# Nanobody substitutions against a mycobacterial anti-sigma factor antagonist

The target was an anti-sigma factor antagonist from Mycobacteriaceae.

Target sequence: MNLILDLDATARSATLRIDGDLDFATTRELTATVTELLRDQPALRHLHLDFADLTFCDSVGLSGLLLVRRRTARVGIQLHLANRPGHLERILDVTGILEHLTSRPEVTTRRGPGQADEGTG

Starting nanobody, numbered sequentially: QVQLVESGGGSVQAGGSLRLSCAASGNTSSIKIMGWFRQAPGKEREGVAALNVDIGLKYYADSVKGRFTVSLDNAKNTVYLQMNSLKPEDTALYYCAARRRSSLLGLLDPGQYDYWGQGTQVTVSA

Predicted starting complex, target first:
Amino acid sequence: MNLILDLDATARSATLRIDGDLDFATTRELTATVTELLRDQPALRHLHLDFADLTFCDSVGLSGLLLVRRRTARVGIQLHLANRPGHLERILDVTGILEHLTSRPEVTTRRGPGQADEGTG
Amino acid sequence: QVQLVESGGGSVQAGGSLRLSCAASGNTSSIKIMGWFRQAPGKEREGVAALNVDIGLKYYADSVKGRFTVSLDNAKNTVYLQMNSLKPEDTALYYCAARRRSSLLGLLDPGQYDYWGQGTQVTVSA
């Protein structure tokens, strides 16, 4: 799997183009890259995963996308899944998770009325 | 200690292609990111492309996107820069560089790289 990164600081946007398979052998590369990117780019607001060259995705790959969604949502970053090939569309349709993966993030620090956790924070 | 040796430079007409090679030797398992840089006469050294060797992440300067491709041959510990559609503006001394950290900060920043080659000249005539 090859990942090609493109950064657009003006748009506060990053794009990762995924070339090859997203499976048990490669998913960690994607999730590790996202973790480093979010740490290194604190101003980021949009992450685009570009699947135009995606050749295969299995259940481990799908779990990796869910982890990416969790990590981006924690920091208020909108996740976008672009250029999805038919085989990925079918997996997302069967599992019903596309809307979840691309929904607007609910950053816990976004002035939630009456803090969900009444602790000091 | 890591040593980097570039090769494949030369002269070519505009529109032509060249492939640069960077052979890494020594403690190559410590290298996390390989980069290509260039310096034209009278200009500052600028980043061209970078590759994270563990995760296959690639990053390109805007000026070379769609024309240049970086790749890795793990079996030979060699990184390549395929340069297509060359322009006179691409004329420069090209350097291979490597760093031990996997951070995605400053992928094209020369100050973030630990090891450097001696450079190979690329000349593109009009």

All structures and binding effects described here were predicted by computer, not measured in experiments.

## Round 1: K58G

Binder K58, in CDR2, formed backbone-to-backbone hydrogen bonds with target strand residues L3 and L5. Replacing it with glycine was predicted to be severely damaging. The variant had no reliable binding pose, and the parent was kept. Glycine can make the same bonds, but its flexibility probably destabilized the extended backbone that they require.

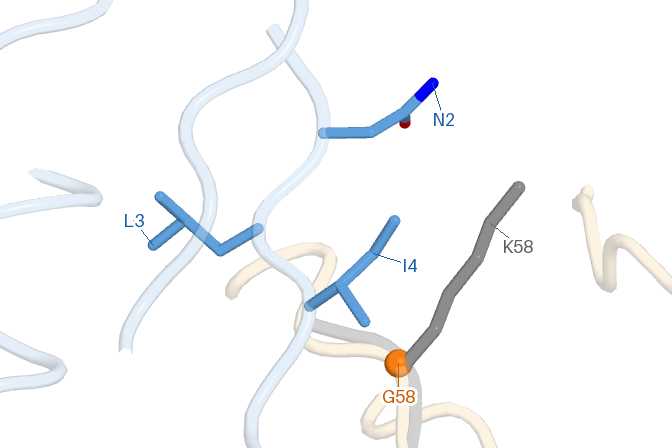
K58G beside target N2, L3 and I4, with the old side chain gray, the new one orange and target residues blue. These views use one predicted model apiece and draw its polar contacts as dashes; the text follows the consensus of the predictions, so the two can differ.

## Round 2: L57T and S103W

Binder L57 packed against target L3 and L5, while S103 in CDR3 hydrogen-bonded to target D40. The double substitution was far inferior by the score and could not be placed with confidence. Threonine may have offered too little hydrophobic surface, or tryptophan too much bulk.

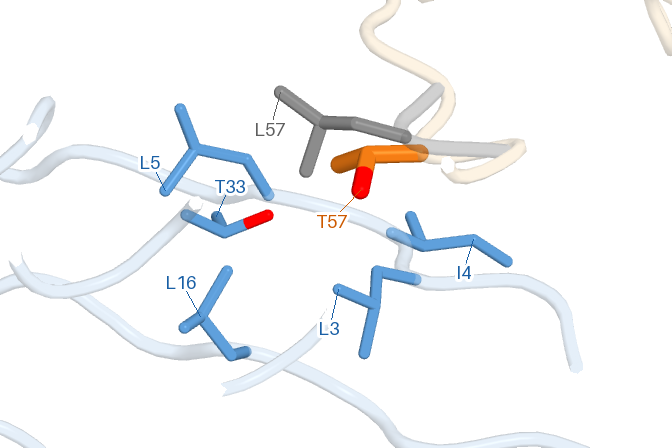
L57T, overlaid on the parent's pose, with target L3, I4, L5, L16 and T33.

## Round 3: L105R

Binder L105, in CDR3, rested against D40 at the end of a target helix. Arginine was predicted to be tolerated, with no clear gain, so leucine stayed. R105 kept the packing and added a hydrogen bond to the D40 backbone, but formed no salt bridge.

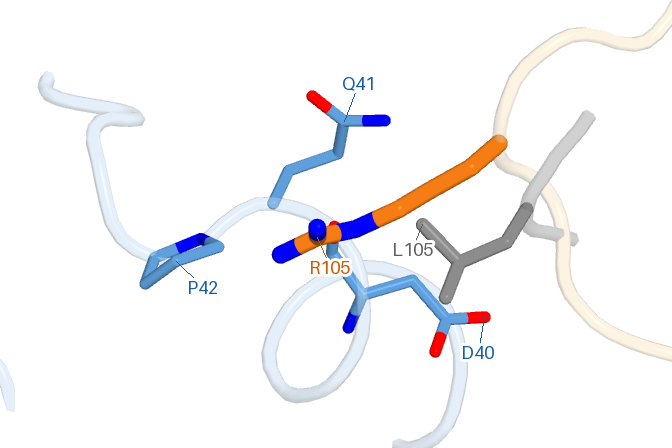
L105R near target D40, Q41 and P42.

## Round 4: N52R and G56K

In CDR2, N52 had no stable contact with the target, and G56 only grazed target N2 and L3. Predicted affinity was higher with both substitutions, and this variant became the parent. R52 formed a salt bridge with E36 on the target helix, whereas K56 merely brushed target M1, N2 and L3. The charge pair was the likelier source of the gain, although neither change was tested alone.

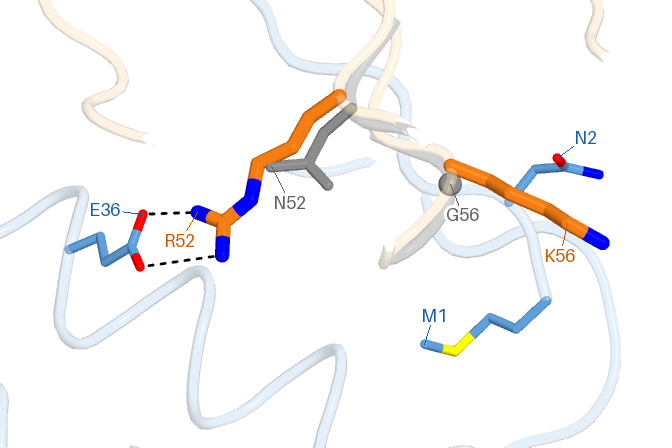
G56K and N52R with target M1, N2 and E36.

## Round 5: L57F

Binder L57 still lay against target L3 and L5. Phenylalanine was far inferior by the score, and no dependable pose emerged. Since the side chain remained hydrophobic, shape was the probable problem: a rigid ring may not fit where a branched leucine did.

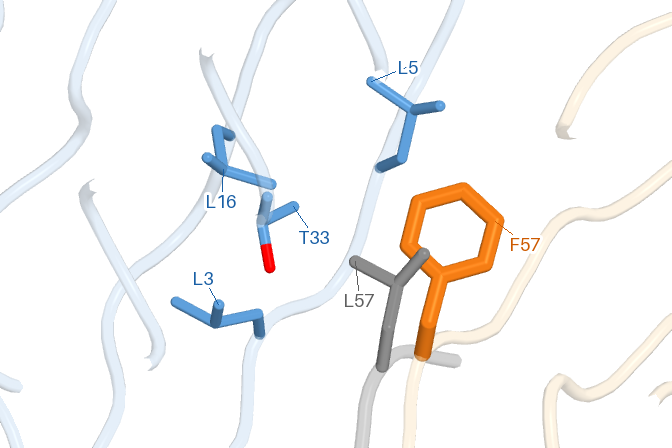
L57F among target L3, L5, L16 and T33.

## Round 6: R52L, L57M and L104V

Binder R52 paired with target E36, and L57 covered target L3 and L5. L104, in CDR3, packed against target E36 and L37, with a backbone hydrogen bond to D40. Together the substitutions were predicted to be highly damaging, leaving the pose uncertain. Losing the charge and reshaping two packing residues could each have contributed.

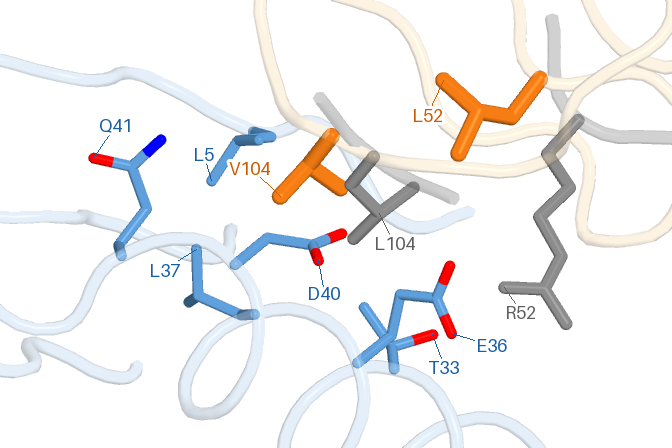
L104V and R52L with target L5, T33, E36, L37, D40 and Q41.

## Round 7: K58Q and L107I

Binder K58 made backbone bonds to target L3 and L5, and L107 in CDR3 lightly touched L5. Predicted affinity was lower for the variant, which was discarded. Q58 preserved the backbone bonds and added packing against target I4, while I107 had no persistent contact. These small differences did not clearly explain the decline.

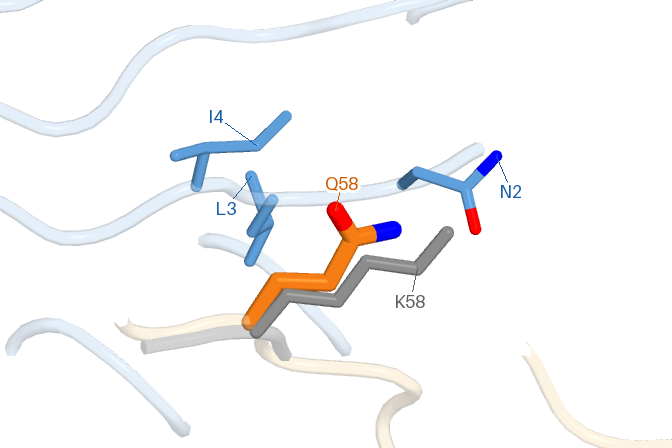
K58Q beside target N2, L3 and I4.

## Round 8: I55Y, L105Y and L107N

Binder I55, in CDR2, packed against target helix residues E29 and T33. L105 and L107 only skimmed target D40 and L5, respectively. The combination was far inferior by the score, with no trustworthy pose. Tyrosine at 55 may have crowded the helix, though the two CDR3 changes could also have been responsible.

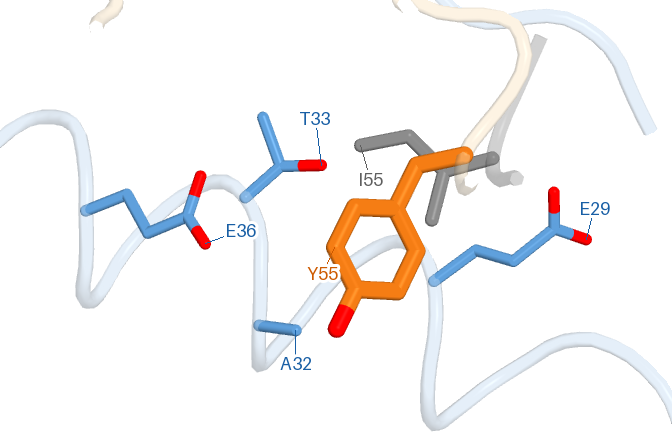
I55Y facing target E29, A32, T33 and E36.

## Round 9: I55L

Here only I55, lying against target E29 and T33, was changed. Leucine was predicted to be strongly advantageous and was carried forward. L55 packed against T33 alone, but binder K56 gained a backbone-to-backbone bond with target L3, and K58 gained packing against target N2. Moving the side-chain branch away from the backbone apparently let CDR2 settle more closely along the target strand.

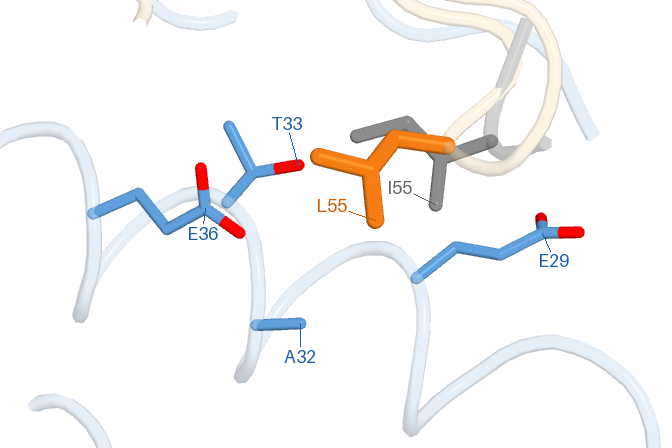
I55L facing target E29, A32, T33 and E36.

## Round 10: K56N

Besides its backbone bond to target L3, binder K56 now packed against target E29 and formed a salt bridge with it. Predicted affinity was essentially unchanged with asparagine, and the parent stood. N56 retained the L3 bond and added one to the target M1 backbone, while binder L57 lost its packing against L5. The salt bridge therefore seemed replaceable.

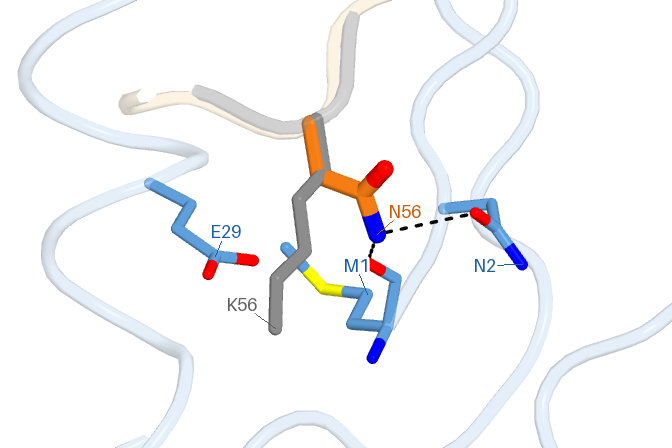
K56N with target M1, N2 and E29.

## Round 11: K56N, K58P and L105R

Binder K56 engaged target L3 and E29, K58 contacted target N2, L3 and L5, and L105 leaned on target D40. The triple substitution was predicted to be severely damaging and gave no credible pose. K56N and L105R had each been tolerated alone, the latter in an earlier parent, so proline was the main suspect. It lacks the amide hydrogen needed for strand pairing.

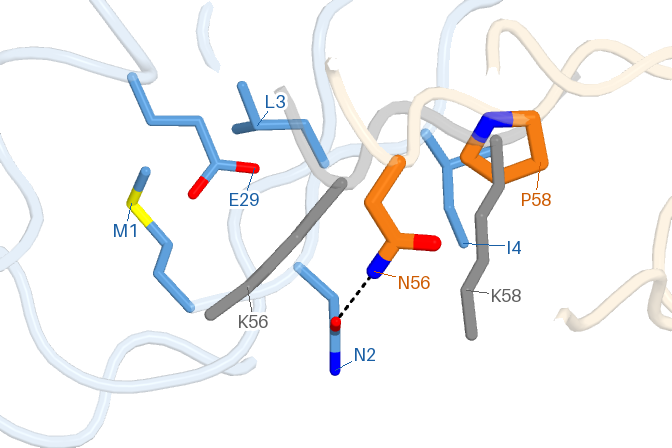
K58P and K56N with target M1, N2, L3, I4 and E29.

## Round 12: R52Y, L55I and L105V

Binder R52, L55 and L105 contacted target E36, T33 and D40, respectively. Predicted affinity was much lower after all three were replaced, and the binding orientation was unresolved. Removing the charge at 52 while reversing the favorable change at 55 was a plausible cause, though valine's share remained unknown.

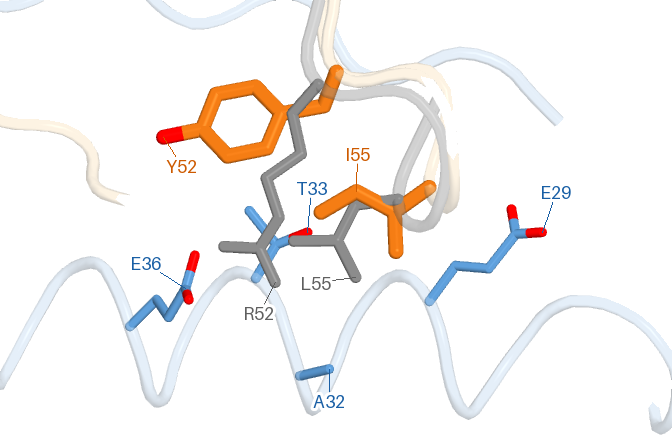
L55I and R52Y with target E29, A32, T33 and E36.

## Round 13: L55I and L104Y

Binder L55 touched target T33, while L104 contacted target E36, L37 and D40. The variant was inferior by the score. Y104 added packing against D40 and a backbone bond to target Q41, and I55 shifted to target E29. However, binder K56 lost its L3 bond and E29 salt bridge, and L57 lost contact with T33. This partly mirrored round 9, suggesting that isoleucine unsettled CDR2; tyrosine's own effect was not isolated.

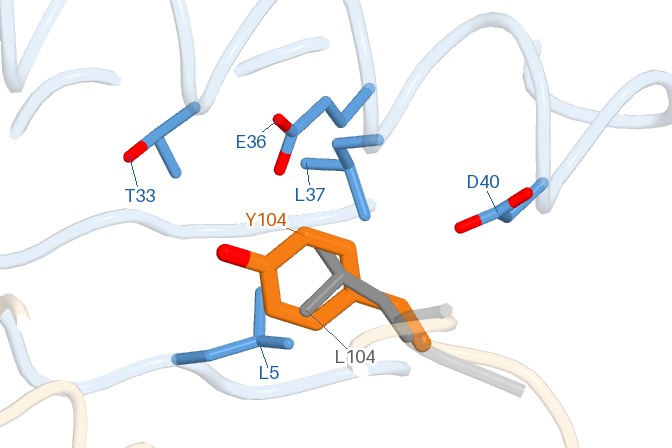
L104Y with target L5, T33, E36, L37 and D40.

## Round 14: R52H, L55E and S103L

Binder R52 paired with target E36, L55 packed against target T33, and S103 hydrogen-bonded to target D40. The set was predicted to be damaging. H52 scarcely reached E36, and L103 traded the hydrogen bond for packing. E55 touched target A32 and bonded to T33, but sat near the like-charged E36. Binder S102 and L104 gained hydrogen bonds, which probably could not offset the poorer electrostatics.

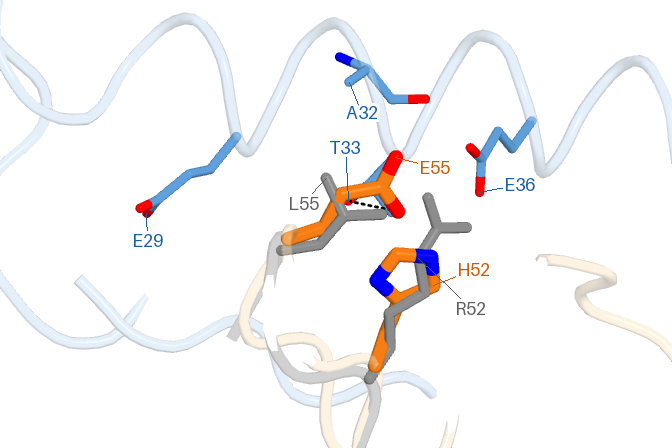
L55E and R52H with target E29, A32, T33 and E36.

## Round 15: V53I, K56N and K58M

Binder V53, in CDR2, had no lasting target contact. K56 engaged target L3 and E29, and K58 lay along target N2, L3 and L5. The variant was superior by the score and became the parent. I53 still made no stable contact, N56 kept the L3 bond and hydrogen-bonded to E29, and M58 reproduced lysine's contacts. The contacts left the gain unexplained. Because K56N alone had been neutral, I53 or M58 may have helped support the paired strand.

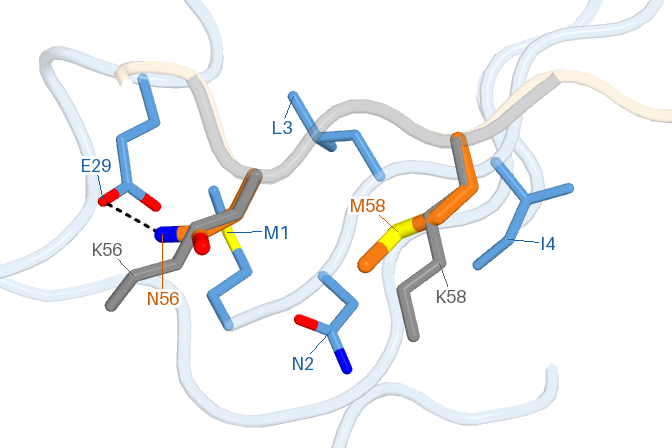
K58M and K56N with target M1, N2, L3, I4 and E29.

## Round 16: Y59P

Binder Y59, in CDR2, spread across target L5, D6 and L7. Predicted affinity was lower with proline, so tyrosine was retained. P59 touched only L5, and although binder K65 and L104 gained packing against target D6 and D40, respectively, this apparently did not replace the ring's broad coverage.

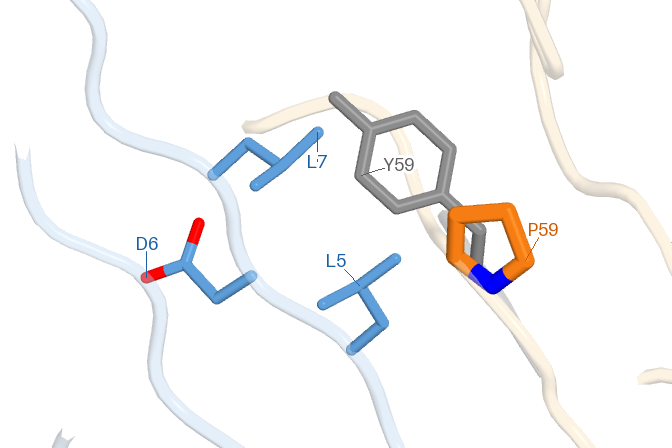
Y59P beside target L5, D6 and L7.

## What the predictions favor

The best design came from round 15 and carried N52R, V53I, I55L, G56N and K58M. It had a confidently modelled interface and was far superior to the starting nanobody by the score.

Final sequence: QVQLVESGGGSVQAGGSLRLSCAASGNTSSIKIMGWFRQAPGKEREGVAALRIDLNLMYYADSVKGRFTVSLDNAKNTVYLQMNSLKPEDTALYYCAARRRSSLLGLLDPGQYDYWGQGTQVTVSA

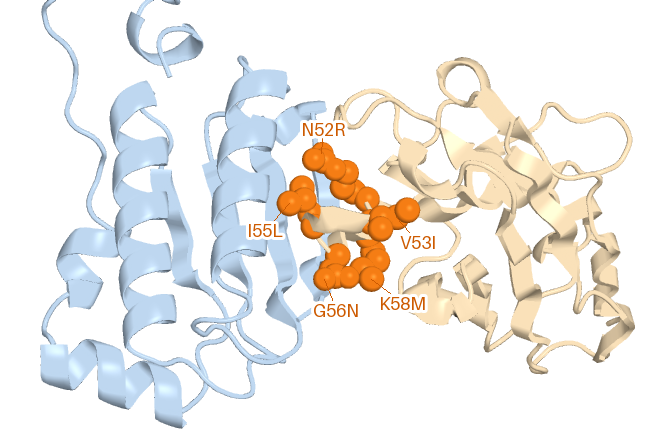
The final complex, with the target pale blue, the binder pale orange and side chains differing from the start as orange spheres.

The predictions favor a CDR2 that pairs with the target strand at L3 and L5 through the backbones of binder residues 56 and 58. Position 56 accepts lysine or asparagine, and 58 suits a long side chain such as methionine or lysine. Leucine at 57 and tyrosine at 59 cover the target's L3, L5 and L7, while framework Y60 and K65, never varied, meet target I4 and D6.

Along the target's acidic helix, the preferred arrangement is arginine at 52 opposite E36, leucine at 55 against T33, and leucine at 104 against E36 and L37. Position 105 tolerates leucine or arginine beside target D40.

The clearest things to avoid are glycine at 58, phenylalanine at 57, proline at 59 and isoleucine at 55. Proline at 58, an acid at 55 and loss of the arginine at 52 also appear unfavorable, although they were seen only alongside other substitutions.